The target is Mediator of RNA polymerase II transcription subunit 31 from Eremothecium gossypii.

Target sequence: MSAKSSEPPFEPSSEGEQLPSRFEVELEFVQSLANIPYVTFLLTQHQIWQDPRFKAYLKYLEYWCEPPYTQFIVYPNCLFVLKLLNSFLDKAVENEDGILEGAEDLPKVIQMQGGEWMNQMVERWRG

Starting nanobody, numbered sequentially along the chain: AVQLQASGGGFVQPGGSLRLSCAASGFTISTYAMGWFRQAPGKEREFVSAISRSGGSTYYADSVKGRFTISRDNSKNTVYLQMNSLRAEDTATYYCARLVLYRLSDGGIGHFPEVWGQGTQVTVSS

Every structure and binding outcome here is predicted by computation rather than measured.

The first trial, H111Q/E114A in CDR3, is expected to help greatly. The starting nanobody has no reliable placement, but now A114 rests against target T40 and T44, while binder Q111 grazes target Q111. A small, neutral side chain may suit these helical threonines better than glutamate, though neither substitution is tested alone. Both are carried forward.

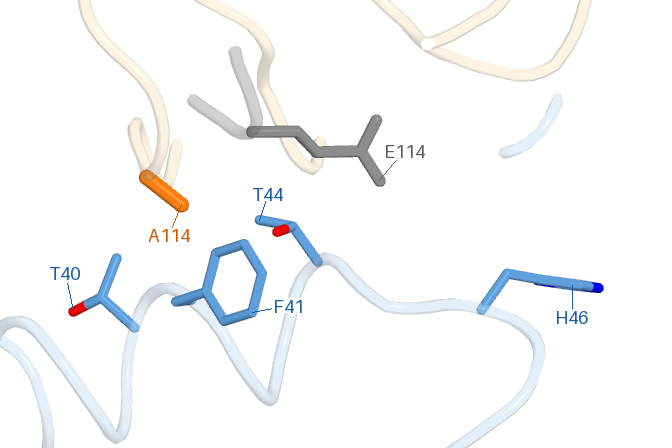
E114A near target T40, F41 and T44, with the old side chain gray, the new one orange and target residues blue. Here and below, any dashes link polar atoms that lie close in one sampled model; the text counts only contacts that most of the models share.

S105R/P113S gives a better predicted binder. Arginine trades serine's side-chain hydrogen bond to target D105 for packing and a salt bridge with target E104, keeping the backbone bond to D105. Position 113 remains peripheral. Charge pairing plausibly contributes, although the pose also shifts, bringing binder Y32 against target H46. This becomes the best design so far.

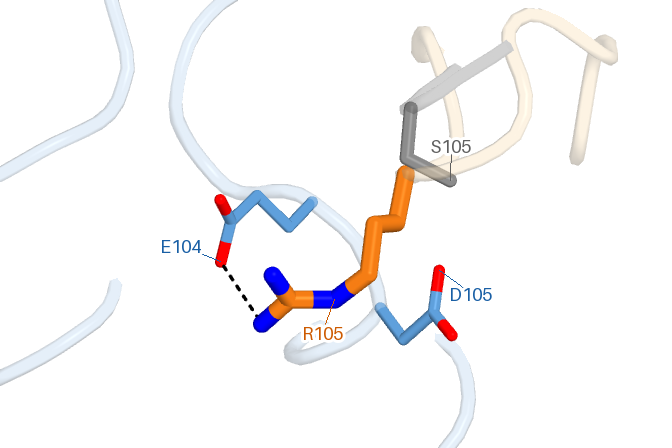
S105R beside target E104 and D105.

I29L/A33S, in CDR1, leaves predicted binding essentially unchanged. Neither residue at 29 steadily contacts the target, and S33 only brushes target G98. Contacts gained and lost around binder R53 may offset one another. The pair is not kept.

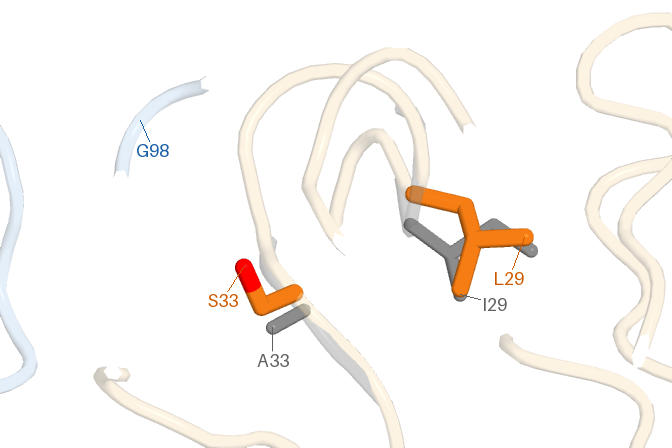
I29L/A33S with target G98.

Y102W/L104R is expected to hurt. Binder Y102 lies against target L100 and P107; tryptophan keeps P107, reaches K108 and hydrogen-bonds to the E104 backbone, but leaves L100. Position 104 stays marginal. The larger ring may fit this hydrophobic patch less well, and the pair is dropped.

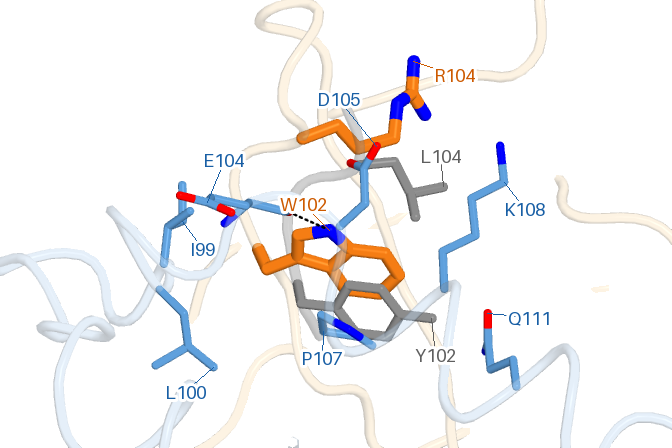
Y102W/L104R among target L100, E104, P107 and K108.

R103Y/S113M makes a far poorer predicted binder, with no dependable pose. Binder R103 had paired backbones with target L100 and formed a salt bridge with E101 on the same strand. Since S113 hardly met the target, the lost charge is the likelier cause.

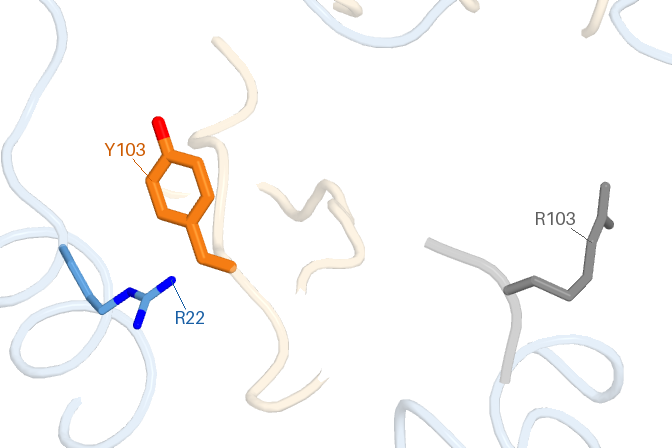
R103Y, with the old binder laid onto the new pose, near target R22.

L104D/R105S is expected to hurt badly. Binder D104 gains a salt bridge to target K108 where leucine made little contact, but reverting to S105 removes the bridge to target E104. The pose shifts, and binder S52 and R53 lose contacts with target E96 and D97. The new ion pair apparently cannot repay these losses.

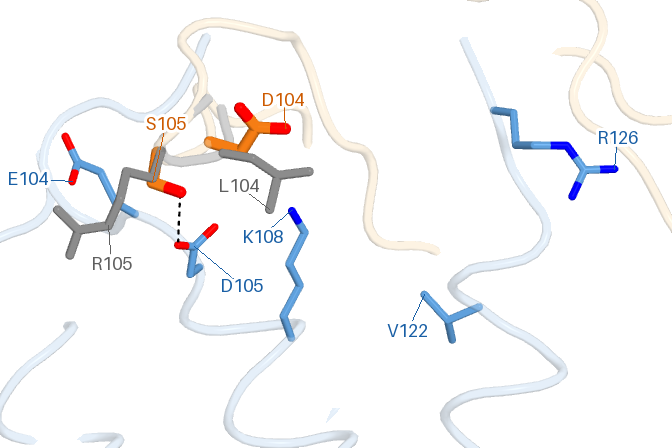
L104D/R105S with target E104, D105 and K108.

R53Y/S113Y yields a poorer predicted binder. In CDR2, tyrosine preserves arginine's packing against target D97 and G98, but loses its salt bridge to E94 and hydrogen bond to the E96 backbone. Binder Y113 merely skims target T40 and T44. Packing alone seems insufficient at this acidic turn.

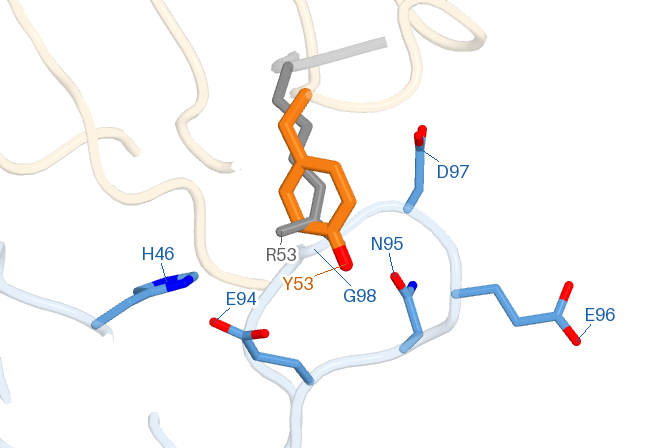
R53Y beside target E94, E96, D97 and G98.

With R53W/R103E, the design is a much poorer predicted binder and has no settled placement. Both arginines had paired with target glutamates, E94 and E101 respectively. Tryptophan cannot supply the charge, and binder E103 would probably repel target E101.

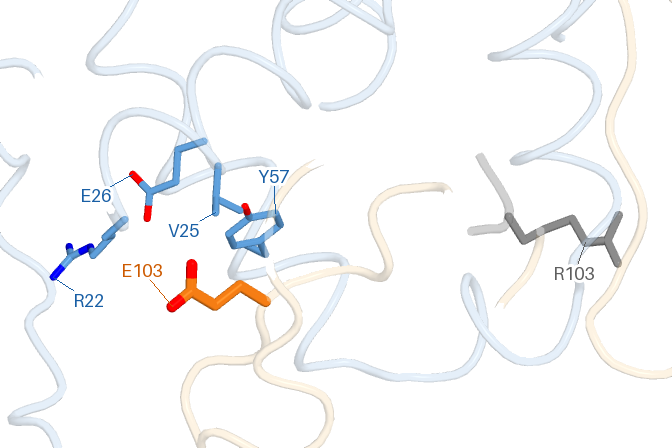
R103E, with the old binder laid onto the new pose, near target R22, E26 and Y57.

Q111D/F112I is expected to help. Isoleucine retains phenylalanine's packing against target L43, T44 and P107 while giving up T40. Binder D111 lightly meets target Q111, where the glutamine it replaces had no steady contact. The smaller, branched side chain may sit better in the shifted pose, but the contacts do not clearly explain the gain. Both substitutions join the best design so far.

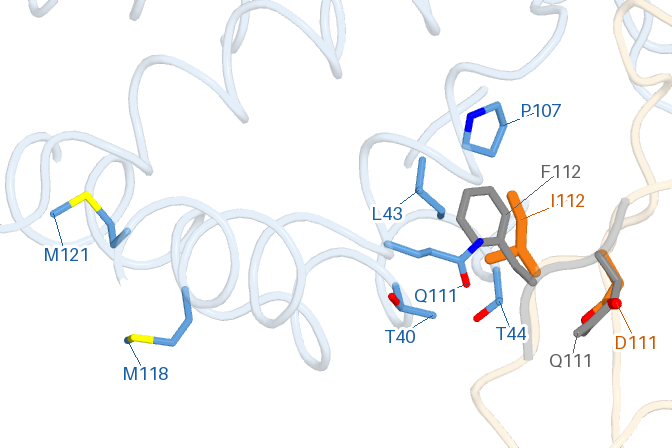
Q111D/F112I among target T40, L43, T44, P107 and Q111.

S57Y/R103E is expected to hurt severely, leaving the pose uncertain. Binder S57 had only grazed target D97, so the charge reversal opposite target E101 is the stronger suspect, though tyrosine's bulk could contribute.

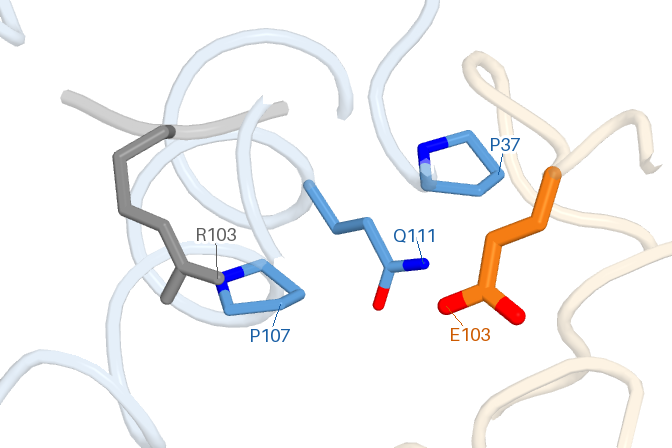
R103E, with the old binder laid onto the new pose, near target P37, P107 and Q111.

R98L/I112H produces a far poorer predicted binder that cannot be placed reliably. Binder R98 had sat at the fringe of target T44 and Q45, whereas I112 nestled against L43, T44 and P107. Polar histidine may suit that largely nonpolar patch poorly, although losing R98 could also matter.

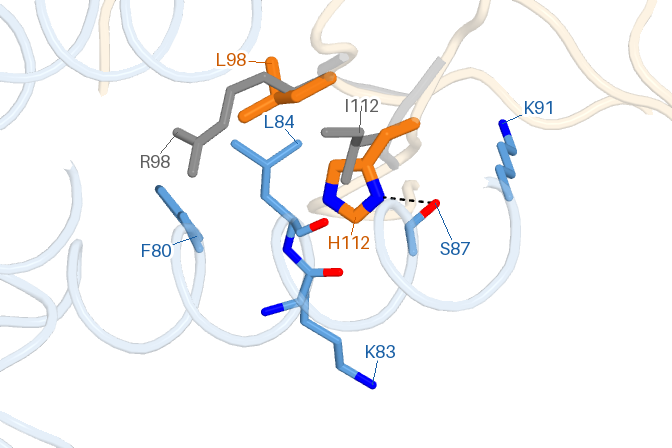
R98L/I112H, with the old binder laid onto the new pose, near target F80, K83 and L84.

R103E/A114I is expected to hurt greatly, and no convincing pose emerges. Besides removing the positive partner of target E101, it enlarges a side chain that fitted against target T40, F41 and T44. Repulsion and crowding are both plausible.

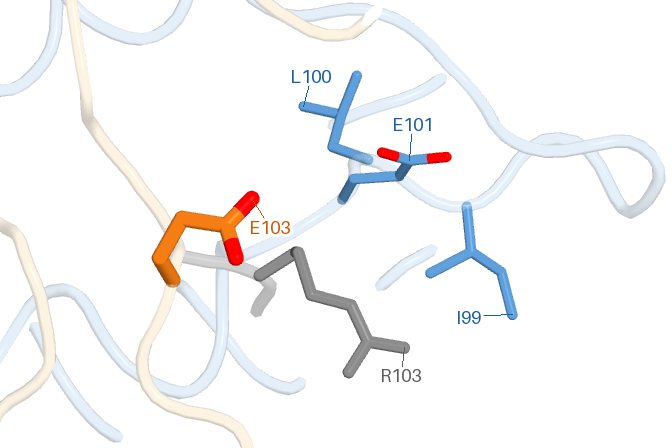
R103E beside target I99, L100 and E101.

S57K/R103F is a much poorer predicted binder, without a trustworthy pose. Lysine might have complemented target D97, which serine scarcely reached, but phenylalanine cannot form the salt bridge to target E101. Like tyrosine earlier, it suggests that losing the charge at 103 is costly even without reversing it.

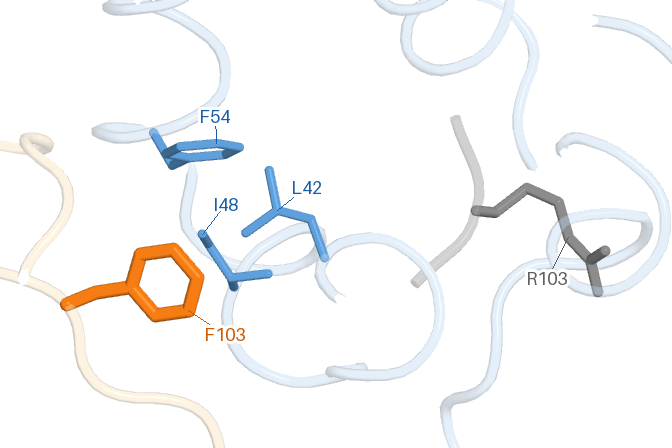
R103F, with the old binder laid onto the new pose, near target L42, I48 and F54.

The trial of R53W/R105E is expected to hurt sharply. It removes the arginines paired with target E94 and E104, and the placement becomes unreliable. A glutamate facing target E104 and D105 would probably add repulsion.

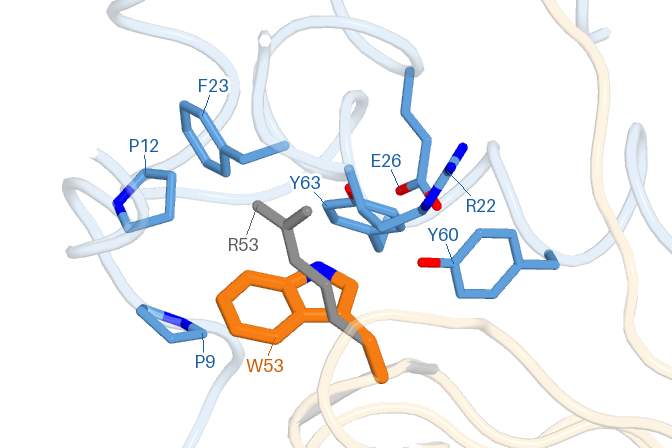
R53W, with the old binder laid onto the new pose, near target R22, F23 and E26.

L104D/I112F gives a poorer predicted binder. Phenylalanine meets the same target residues as isoleucine, while aspartate exchanges leucine's packing against target D105 for glancing contacts, this time without a bridge to target K108. Binder R53 and S54 also lose contacts with target D97. Aspartate may be unwelcome beside the target's acids, but its effect is not isolated.

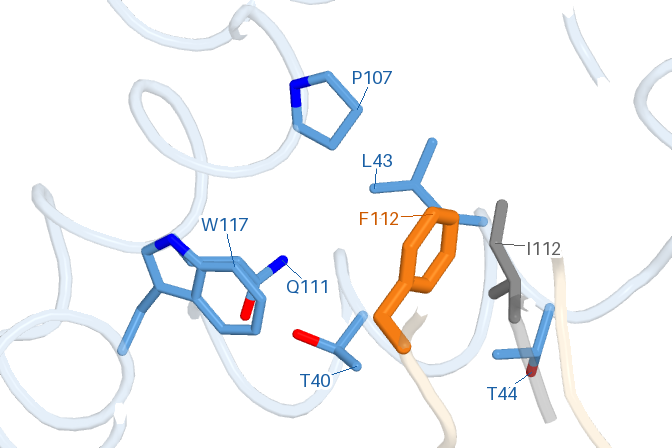
I112F among target L43, T44 and P107.

L101W/I112G is expected to hurt considerably, with no clear pose remaining. Binder L101 had lain against target I99 and paired backbones with target L100. Tryptophan may disturb that pairing, while glycine removes the side chain covering target L43, T44 and P107.

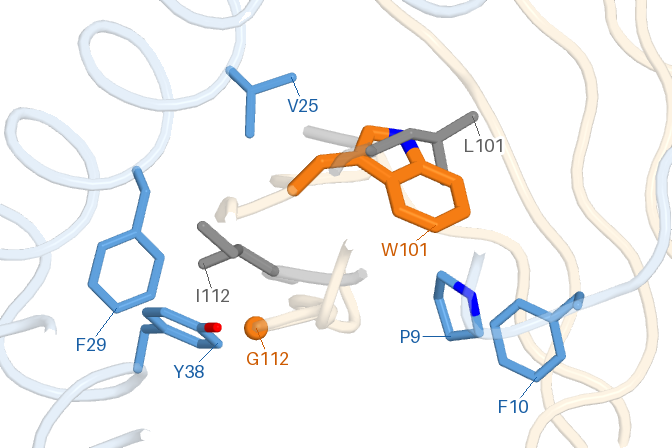
L101W/I112G, with the old binder laid onto the new pose, near target F10, F29 and Y38.

Y102H/R105Y makes a far poorer predicted binder whose placement is unresolved. Binder Y102 had contacted target L100 and P107 and hydrogen-bonded to the K108 backbone. Histidine may be too short and polar for that role, and tyrosine at 105 forfeits the salt bridge to target E104.

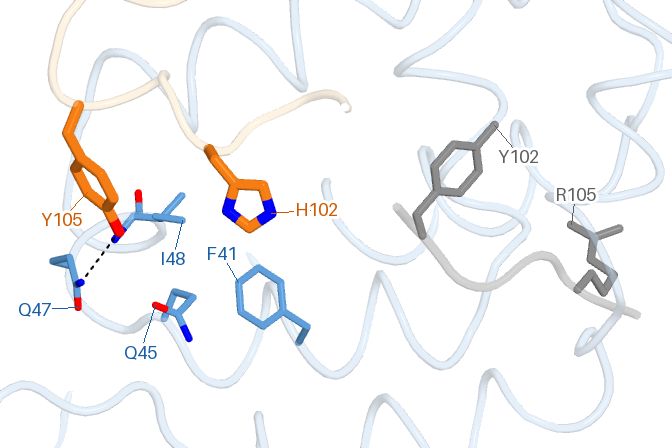
Y102H/R105Y, with the old binder laid onto the new pose, near target F41, Q45 and Q47.

R53L/I112L is expected to hurt greatly. Binder L53 still lies against target D97 and G98 but lacks the polar bonds to E94 and E96. Binder L112 keeps target L43 while exchanging T44 and P107 for W117. As the pose shifts, binder Y102, L104 and R105 also lose contacts. Lost charge and altered branching may both contribute.

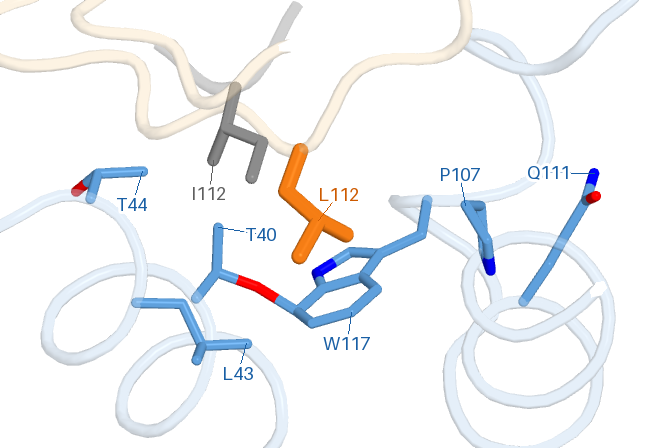
I112L among target L43, T44, P107 and W117.

The best design overall carries S105R/H111D/F112I/P113S/E114A. It is a far better predicted binder than the start, with a moderately confident modelled interface.

Final sequence: AVQLQASGGGFVQPGGSLRLSCAASGFTISTYAMGWFRQAPGKEREFVSAISRSGGSTYYADSVKGRFTISRDNSKNTVYLQMNSLRAEDTATYYCARLVLYRLRDGGIGDISAVWGQGTQVTVSS

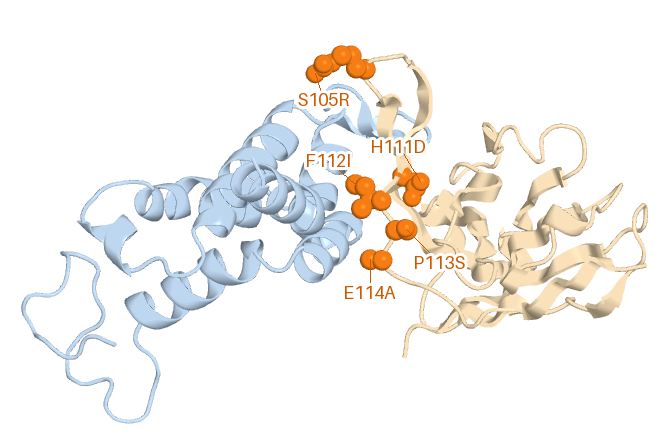
The final complex, with the target pale blue, the binder pale orange and side chains that differ from the start as orange spheres.

The predictions favor a binder that meets this target's acidic surface with positive charge: R53, R103 and R105 opposite target E94, E101 and E104. Small polar S52 and S54 hydrogen-bond to target D97, while the backbones of L101 and R103 pair with target L100. The binder's remaining contacts favor nonpolar or aromatic side chains of suitable size: Y32 at target H46, V100 and Y102 around target L100, L104 against target D105, I112 over target L43, T44 and P107, and small A114 against target T40, F41 and T44.

They disfavor replacing those three arginines, placing acids at binder positions 103 to 105, enlarging L101, changing the ring at 102, or making 112 polar or tiny. Because every trial combines two substitutions, each single-position preference remains an inference.